# Substitutions in a nanobody against an ABM domain-containing protein

Target, an ABM domain-containing protein (possibly one domain of it): MLTVIATLSSENSDAERLLTELENLQQSSRQEVGCLRYELSVKNDAEQTTYLVSEQWASNEHFEAHKNAPHFKAFGDAVGAFITSTNIDVYKTIG

Starting binder, a 122-residue nanobody (VHH): EVQLVESGGGLVQPGGSLRLSCAASGFSVDSWGMAWYRQAPGKGRELVAGIAKGGGIRYADSVKGRFTISRDNAKNTLYLQMNSLRPEDTAVYYCAAIDFDVNGPNLFTFYWGQGTLVTVSS

Predicted complex (target, then binder):
């Protein structure tokens, strides 16, 4: 099993648009074979909004399929122009 | 090699206009997200306008109605038409290209030009 932790940030004025796209991505990702968990969290500060995406995948192969899914590509194309920073970390799930 | 070269900055009076250009090489401007950012002295870099790969356009609230982003695919060039300029628009303006690479460590790779200075003062 894999645990994937991603953060995506935008200016506060773009936060609602980013959330809409993240909710669309979440809905489609939860339908994929091997998606065990796909949760959204938010942190706000004075200048930026950061979303945390907490994911769990049954295997490396399922996560690789997710990265190549049409809905993931559509997400990236939709938000790239207003994302200010991103980070993604992949962990082996141990408990 | 991805390169972005900005031009068109300069000194202009309040109420004036400028058109910034960003000549791109190493990729097609319609294949990636493209954006203009600006950085005033002592401040962080902020988004001014963006155009998504799918064509969606985004403006910062402070420039809506005054600035227009566009691209010319034949010239592989991104533009920013700036009208009704104000002293607060004074900044170094940067062209950015955003490549969405599903296999990259951070998914999005940002490429930046060197910037072009816009000074708005009487």
């Amino acid at each position: 099993m894999l645990t994937v932790i991603a953060t995506l940030s935008s200016e506060n004025s773009d936060a609602e648009r980013l959330l809409t796209e993240l909710e669309n991505l979440q809905q489609s990702s939860r339908q994929e074979v091997g998606c065990l968990r796909y949760e959204l969290s938010v942190k706000n500060d004075a200048e930026q909004t950061t979303y945390l995406v907490s994911e769990q995948w049954a295997s490396n192969e399922h996560f690789e399929a997710h990265k190549n899914a049409p809905h993931f590509k559509a997400f990236g194309d939709a938000v790239g122009a207003f994302i200010t920073s991103t980070n993604i970390d992949v962990y082996k799930t141990i408990g | 090699e991805v390169q972005l070269v900005e031009s068109g900055g300069g000194l202009v009076q309040p109420g004036g206009s400028l058109r910034l250009s960003c000549a791109a090489s190493g990729f097609s401007v319609d294949s990636w997200g493209m954006a203009w950012y600006r950085q005033a002295p002592g401040k962080g870099r902020e988004l001014v306008a963006g155009i998504a790969k799918g064509g969606g356009i985004r403006y910062a609230d402070s420039v809506k109605g005054r600035f227009t982003i566009s691209r010319d695919n034949a010239k592989n060039t991104l533009y920013l038409q700036m009208n009704s300029l104000r002293p607060e628009d004074t900044a170094v303006y940067y062209c950015a290209a955003i490549d969405f690479d599903v296999n990259g460590p951070n998914l999005f790779t940002f490429y930046w030009g060197q910037g072009t200075l816009v000074t708005v003062s009487s």

The site on the target combined a helical surface, including Lys67, Phe72, Lys73 and Gly76 through Gly80, with a loop from Ala81 to Ile83 and a strand from Thr84 to Ile88. Glu11, Ser13, Asp14 and Arg17 added a polar patch. Numbering is sequential along each chain and does not follow an antibody scheme.

All structures and binding outcomes here were computed, not measured. A script chose the substitutions, and each step was compared with the parent sequence, meaning the best design up to then. The first parent could not be placed reliably on the target.

## Step 1

A quick pass on Pro105 to Leu with Phe110 to Val, both in the binder's CDR3 loop, predicted weaker binding. The pair removed a backbone constraint and an aromatic ring, but neither design had a dependable binding geometry, so contacts could not explain the result.

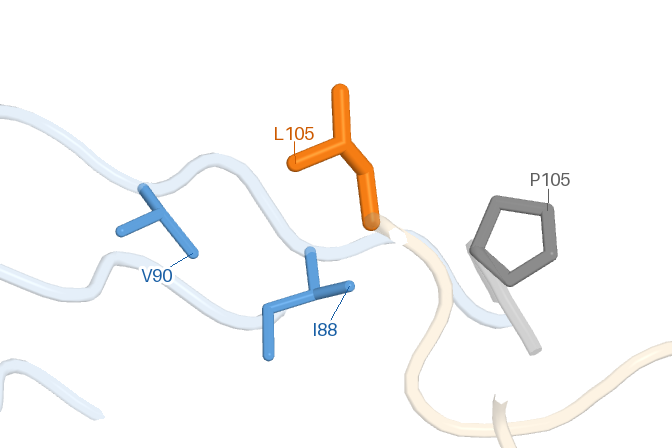
Pro105 to Leu near target Ile88 and Val90, with the old side chain gray, the new one orange and target residues blue. Here and below, any dashes link polar atoms that lie close in one sampled model; the text follows the consensus of the predictions, so the two can differ.

## Step 2

The mutant combining Gly50 to Asn in CDR2 with Pro105 to Leu was predicted to be affinity-reducing. Its placement was also uncertain. Leu105 was common to both rejected pairs, but was never tested alone and could not be blamed.

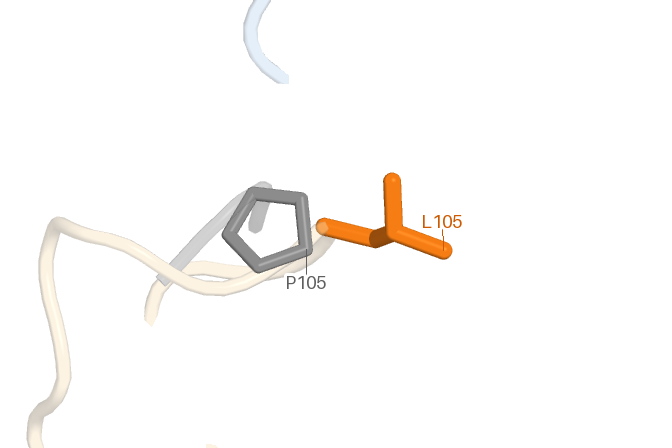
Pro105 to Leu, with no target residue close enough to draw.

## Step 3

Predicted affinity for the Val102 to Glu variant went down. A small hydrophobic side chain in CDR3 became an acid, which is costly to bury, though there were no trustworthy contacts to show whether that mattered.

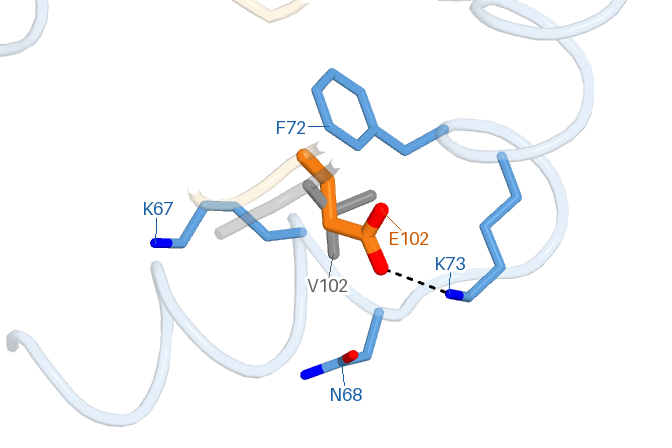
Val102 to Glu beside target Lys67, Asn68, Phe72 and Lys73.

## Step 4

Phe108 to Gln seemed to hurt modelled binding. It exchanged a CDR3 aromatic ring for a polar amide. The binder's position remained unresolved, leaving the cause open, and the starting design stayed the parent sequence.

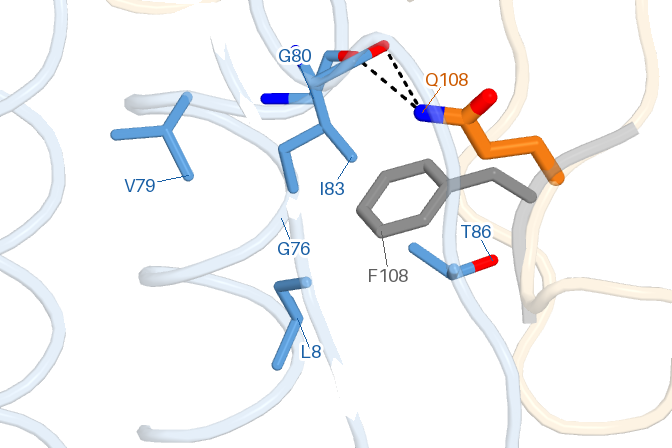
Phe108 to Gln among target Leu8, Gly76, Val79, Gly80, Ile83 and Thr86.

## Step 5

The Phe110 to Trp mutant was predicted to be strongly affinity-enhancing. The nanobody now took a well-defined position, with Trp110 lying against target Ile83, Thr84 and Ser85, where the loop ran into the strand. The larger indole probably covered this stretch better than a phenyl ring, helping to anchor CDR3. Trp110 was carried forward.

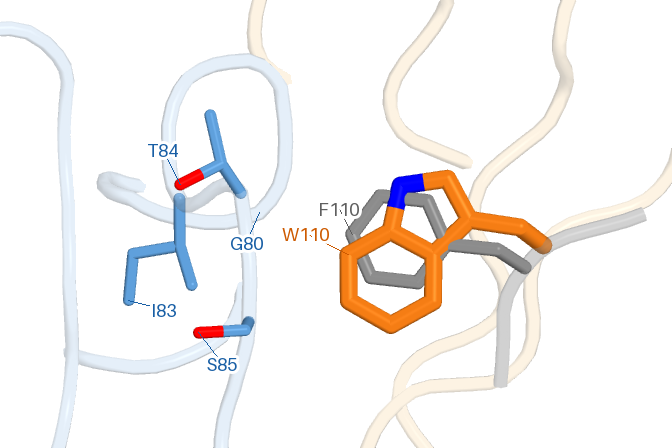
Phe110 to Trp beside target Gly80, Ile83, Thr84 and Ser85.

## Step 6

Predicted affinity for the variant with Leu107 to Gly and Trp110 to Phe fell sharply. In the parent sequence, CDR3's Leu107 had rested against target Phe72 and Ile88. Removing that side chain while undoing the previous step left no reliable placement. The reversion might have been enough to cause this, so the cost of Gly107 was unclear.

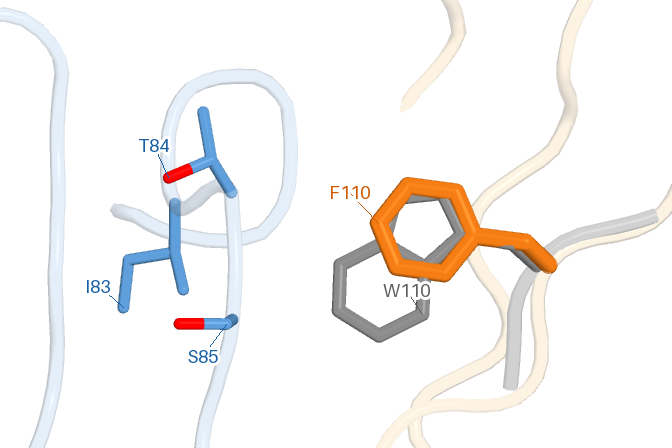
Trp110 to Phe near target Ile83, Thr84 and Ser85, with the variant overlaid on the earlier design's pose.

## Step 7

A quick pass on Phe108 to Gly predicted much weaker binding. The ring had covered target Gly76, Gly80, Ile83 and Thr86, and without it the binder had no settled position. Glycines leave a hollow on a helix surface, and Phe108 plausibly filled it while reaching across to the strand.

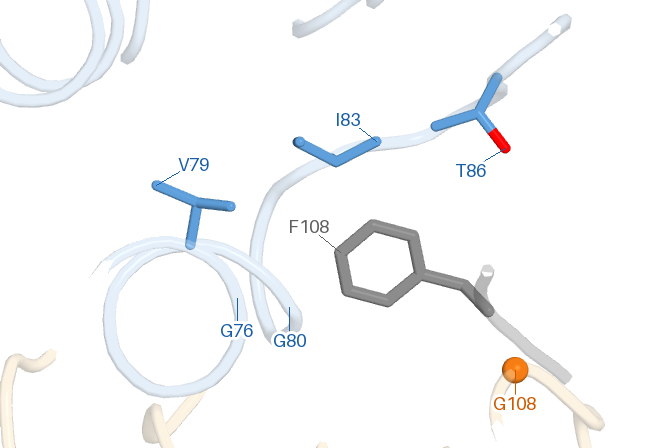
Phe108 to Gly near target Gly76, Val79, Gly80, Ile83 and Thr86, with the variant overlaid on the earlier design's pose.

## Step 8

The Leu107 to Tyr mutant was computed to be affinity-enhancing. Tyr107 kept the leucine's contacts with target Phe72 and Ile88 and also reached Lys67. A ring with a polar tip seemed well suited to a hydrophobic patch bordered by lysine. Tyr107 joined Trp110 in the parent sequence.

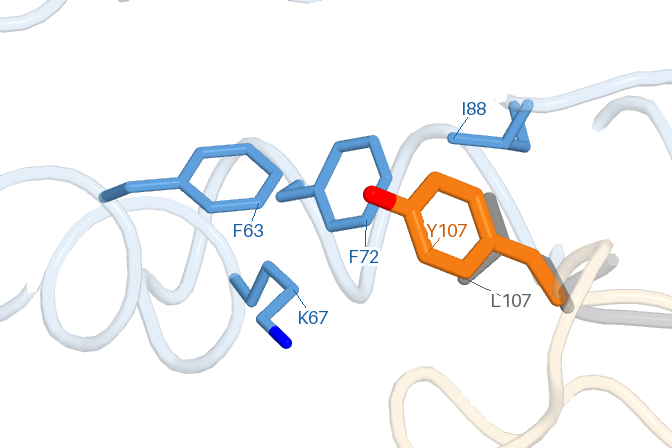
Leu107 to Tyr among target Phe63, Lys67, Phe72 and Ile88.

## Step 9

Predicted affinity for the variant with Ile98 to Gln and Val102 to Tyr dropped steeply. In CDR3, Ile98 had touched target Gly80, and Val102 had met Lys67 and Phe72. The variant could not be docked with confidence. Added polarity at 98, added bulk at 102, or both could have been responsible.

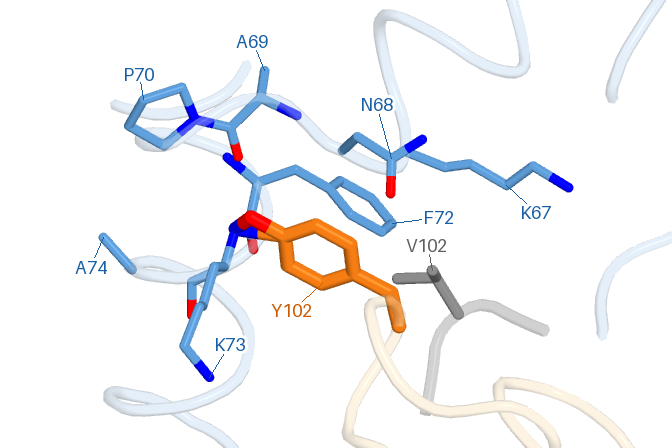
Val102 to Tyr beside target residues including Lys67, Asn68, Phe72 and Lys73.

## Step 10

Arg58 to Tyr, in CDR2, seemed to hurt modelled binding. The arginine had formed salt bridges with target Glu11 and Asp14, hydrogen-bonded to Ser13 and leaned on Phe82, although it sat near the like-charged Arg17. Tyrosine only lay against Arg17.

Elsewhere, binder Tyr37 and Ile98 gained contact with target Ala81, while the backbone of framework Leu47 lost its hydrogen bond to target Glu11. Pairing with the acids apparently mattered more than relieving the repulsion.

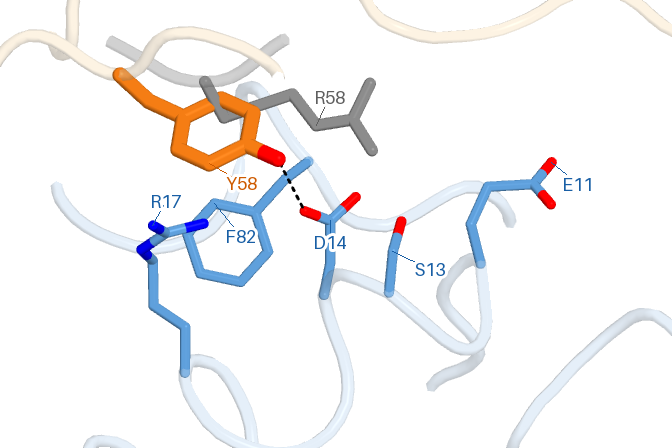
Arg58 to Tyr among target Glu11, Ser13, Asp14, Arg17 and Phe82.

## Step 11

The mutant carrying Lys53 to Tyr and Tyr107 to His was predicted to be strongly affinity-reducing. CDR2's Lys53 had rested on target Asp77, and Tyr107 on Lys67, Phe72 and Ile88. No dependable complex emerged afterward. Losing a positive charge beside an acid and using a smaller, more polar ring were both plausible causes.

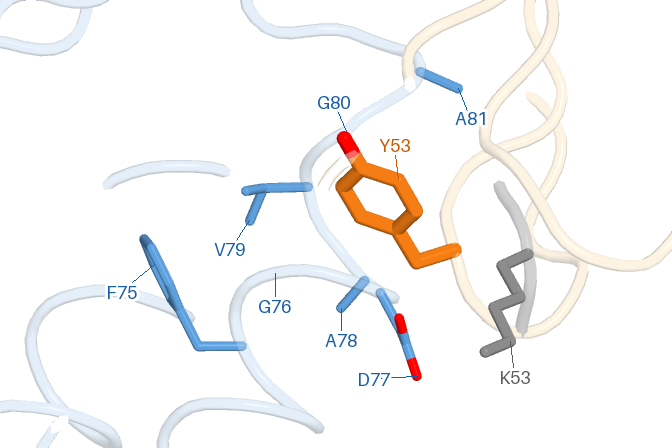
Lys53 to Tyr near target Phe75 through Ala81, with the variant overlaid on the earlier design's pose.

## Step 12

Predicted affinity for the variant with Arg58 to Gln and Ile98 to Tyr went down. Gln58 stayed against target Phe82 and hydrogen-bonded to the Ala78 backbone, but gave up the salt bridges. Tyr98 kept the contact with target Gly80, adding Ala81 and a hydrogen bond to the Asp77 backbone.

Other binder residues gained contacts at Asp77 and Ala81, but Leu47 lost target Glu11, Lys53 lost Asp77 and Trp110 lost Thr84. The new interactions apparently did not repay the losses, though neither substitution could be singled out.

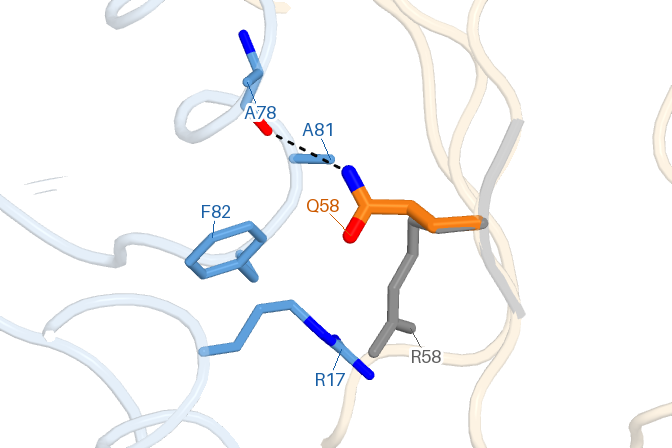
Arg58 to Gln near target Arg17, Ala78, Ala81 and Phe82, with the old binder overlaid on the new pose.

## Step 13

A quick pass on Phe108 to Gln, now alongside Tyr107 and Trp110, predicted far weaker binding. Phe108 had nestled among target Gly76, Val79, Gly80, Ile83 and Thr86, whereas the glutamine variant had no clear placement. Together with step 7, this suggested that the hollow needed a side chain both large and nonpolar.

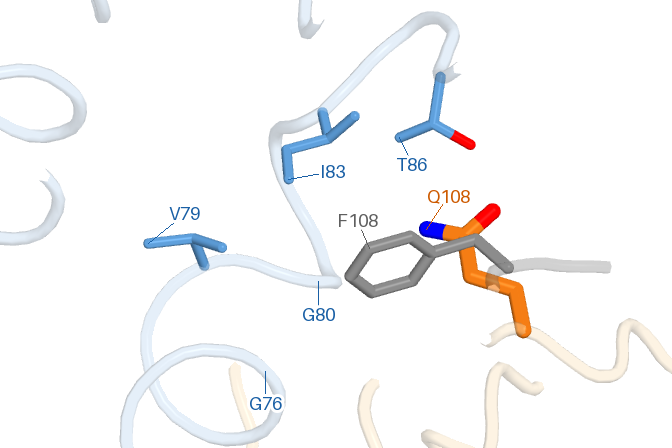
Phe108 to Gln among target Gly76, Val79, Gly80, Ile83 and Thr86.

## Step 14

The mutant pairing Gly33 to Ala with Val102 to Pro was computed to be affinity-enhancing. In CDR1, Gly33 had only grazed target Ala81, while alanine sat against both Gly80 and Ala81. Pro102 kept the valine's contacts with target Lys67 and Phe72, and binder Lys53 slipped away from Asp77.

The methyl group may have filled a gap, and proline may have stiffened CDR3, but their contributions were not separated. Both were carried forward.

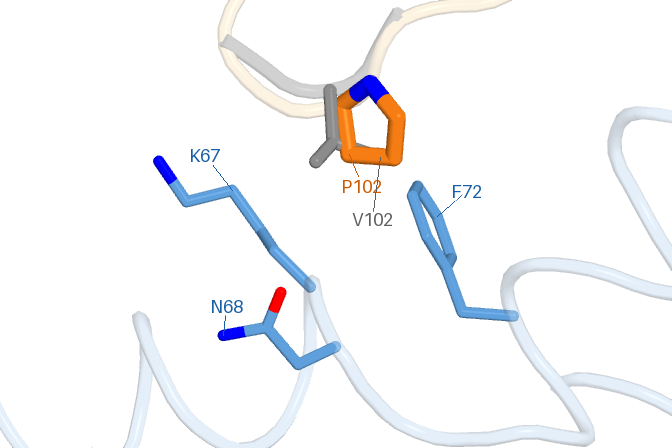
Val102 to Pro beside target Lys67, Asn68 and Phe72.

## Step 15

Predicted affinity for the Lys53 to Arg variant went down. Lys53 had been near the like-charged target Lys73, whereas Arg53 touched Asp77 without forming a salt bridge. That exchange looked harmless, so the contacts did not explain the decline.

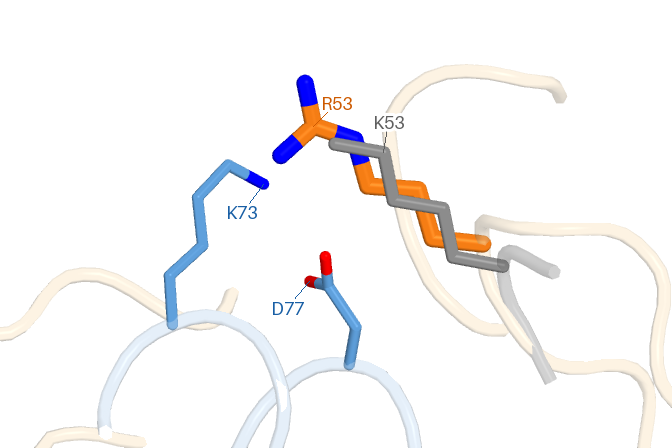
Lys53 to Arg near target Lys73 and Asp77.

## Step 16

Ala35 to Tyr with Trp110 to Phe seemed to hurt modelled binding badly. In CDR1, Ala35 had only brushed target Ala81, while Tyr35 pressed against it and hydrogen-bonded to the Gly80 and Ala81 backbones. Phe110, however, merely skimmed Ile83 and Thr84, where tryptophan had covered Ile83 through Ser85.

Binder Leu47 also lost target Glu11 and Phe82, and Ile98 lost Gly80. The bulky tyrosine may have displaced its neighbours while the smaller ring loosened CDR3.

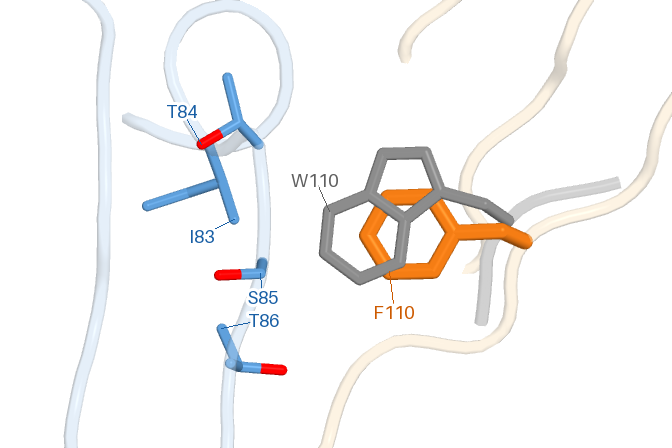
Trp110 to Phe beside target Ile83 through Thr86.

## Step 17

The Gly50 to Ile mutant was predicted to be strongly affinity-reducing. Isoleucine turned a glancing contact with target Ala81 into a firm one, but binder Ala33 lost Gly80, and Leu47 lost Glu11 and Phe82. The branched side chain probably acted as a wedge where there was little room.

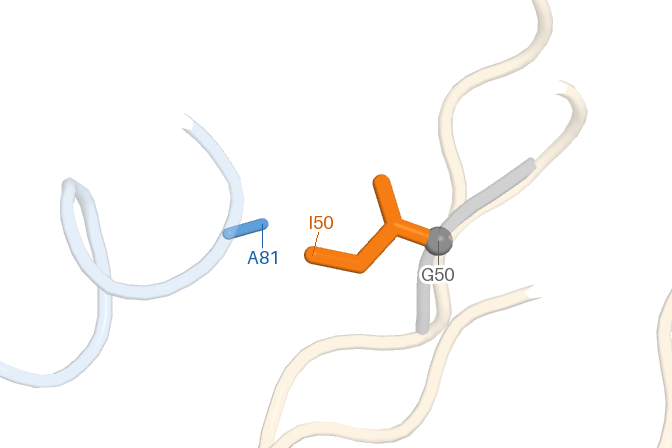
Gly50 to Ile near target Ala81, with the old binder overlaid on the new pose.

## Step 18

Predicted affinity for the variant with Lys53 to Arg and Gly54 to Asn went up. Arg53 was near target Lys73, as the lysine had been, but now lay against Asp77 with a salt bridge and a backbone-to-backbone hydrogen bond. Gly54 had made no steady contact, whereas Asn54 touched target Asp77 and Ala78 and made its own backbone-to-backbone bond with Asp77. Binder Ala52 also reached Ala78.

Arg53 alone had fared worse on this same parent, so adding Asn54 made the difference, perhaps by shaping CDR2 to bring the charges together. Asn54 was not tested alone, and both were kept.

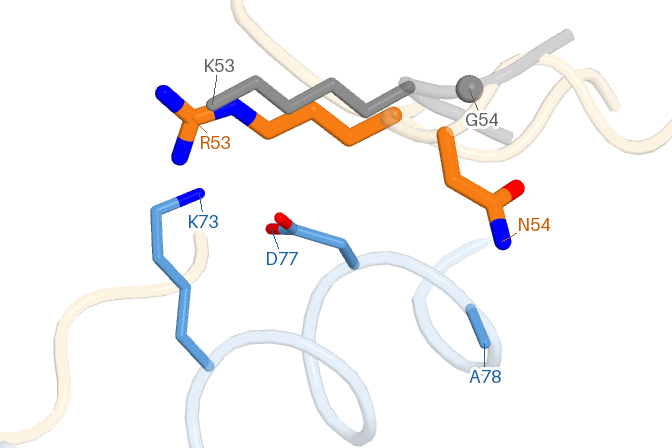
Lys53 to Arg and Gly54 to Asn beside target Lys73, Asp77 and Ala78.

## Step 19

Ile51 to Tyr seemed roughly binding-neutral in the prediction. Either side chain at this CDR2 position scarcely reached target Ala81, which probably explained the tolerance, although binder Ala52 lost its contact with Ala78. The parent sequence was retained.

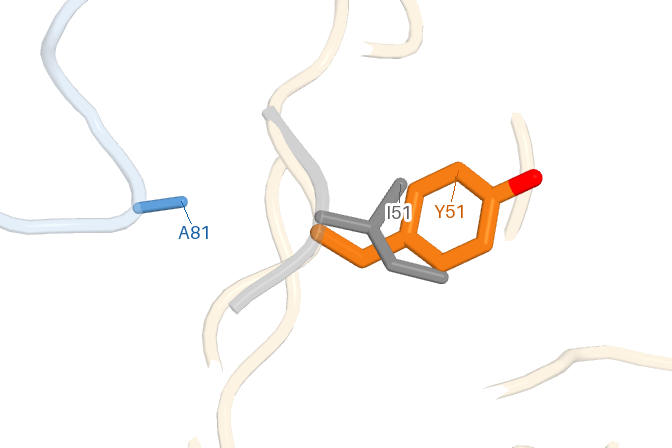
Ile51 to Tyr near target Ala81.

## The resulting design

The best design came from step 18 and carried Gly33 to Ala, Lys53 to Arg, Gly54 to Asn, Val102 to Pro, Leu107 to Tyr and Phe110 to Trp. It had a confidently modelled interface and was predicted to bind far better than the start.

Final sequence: EVQLVESGGGLVQPGGSLRLSCAASGFSVDSWAMAWYRQAPGKGRELVAGIARNGGIRYADSVKGRFTISRDNAKNTLYLQMNSLRPEDTAVYYCAAIDFDPNGPNYFTWYWGQGTLVTVSS

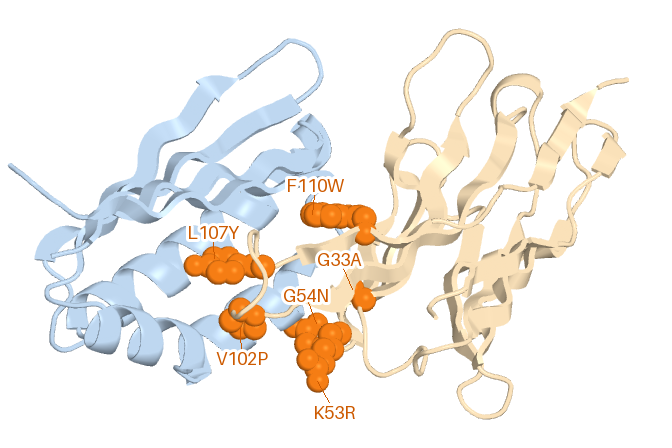
The whole final complex, with the target pale blue, the binder pale orange and side chains that differ from the start as orange spheres.

## What this target wants from a binder

The predictions favored an aromatic CDR3: Trp110 over target Ile83 through Ser85, Phe108 in the hollow by Gly76 and Gly80, and Tyr107 against Lys67, Phe72 and Ile88. Binder Ile98, Phe100 and Pro102 added nonpolar contact along the helical surface, and Asn106 hydrogen-bonded to the strand, though none of these was tested individually in a well-defined complex.

Around that core, they favored polar partners for the target's acids: Arg58 for Asp14, the Leu47 backbone for Glu11, and Arg53 together with Asn54 for Asp77. Facing target Ala81, the preferred design kept small residues, namely Ala33, Ala35 and Gly50.

The predictions argued against shrinking the aromatic anchors, making position 108 polar, replacing Arg58, or adding bulk at 50 and possibly 35. A new local contact was generally a poor trade when it came with the loss of several established ones.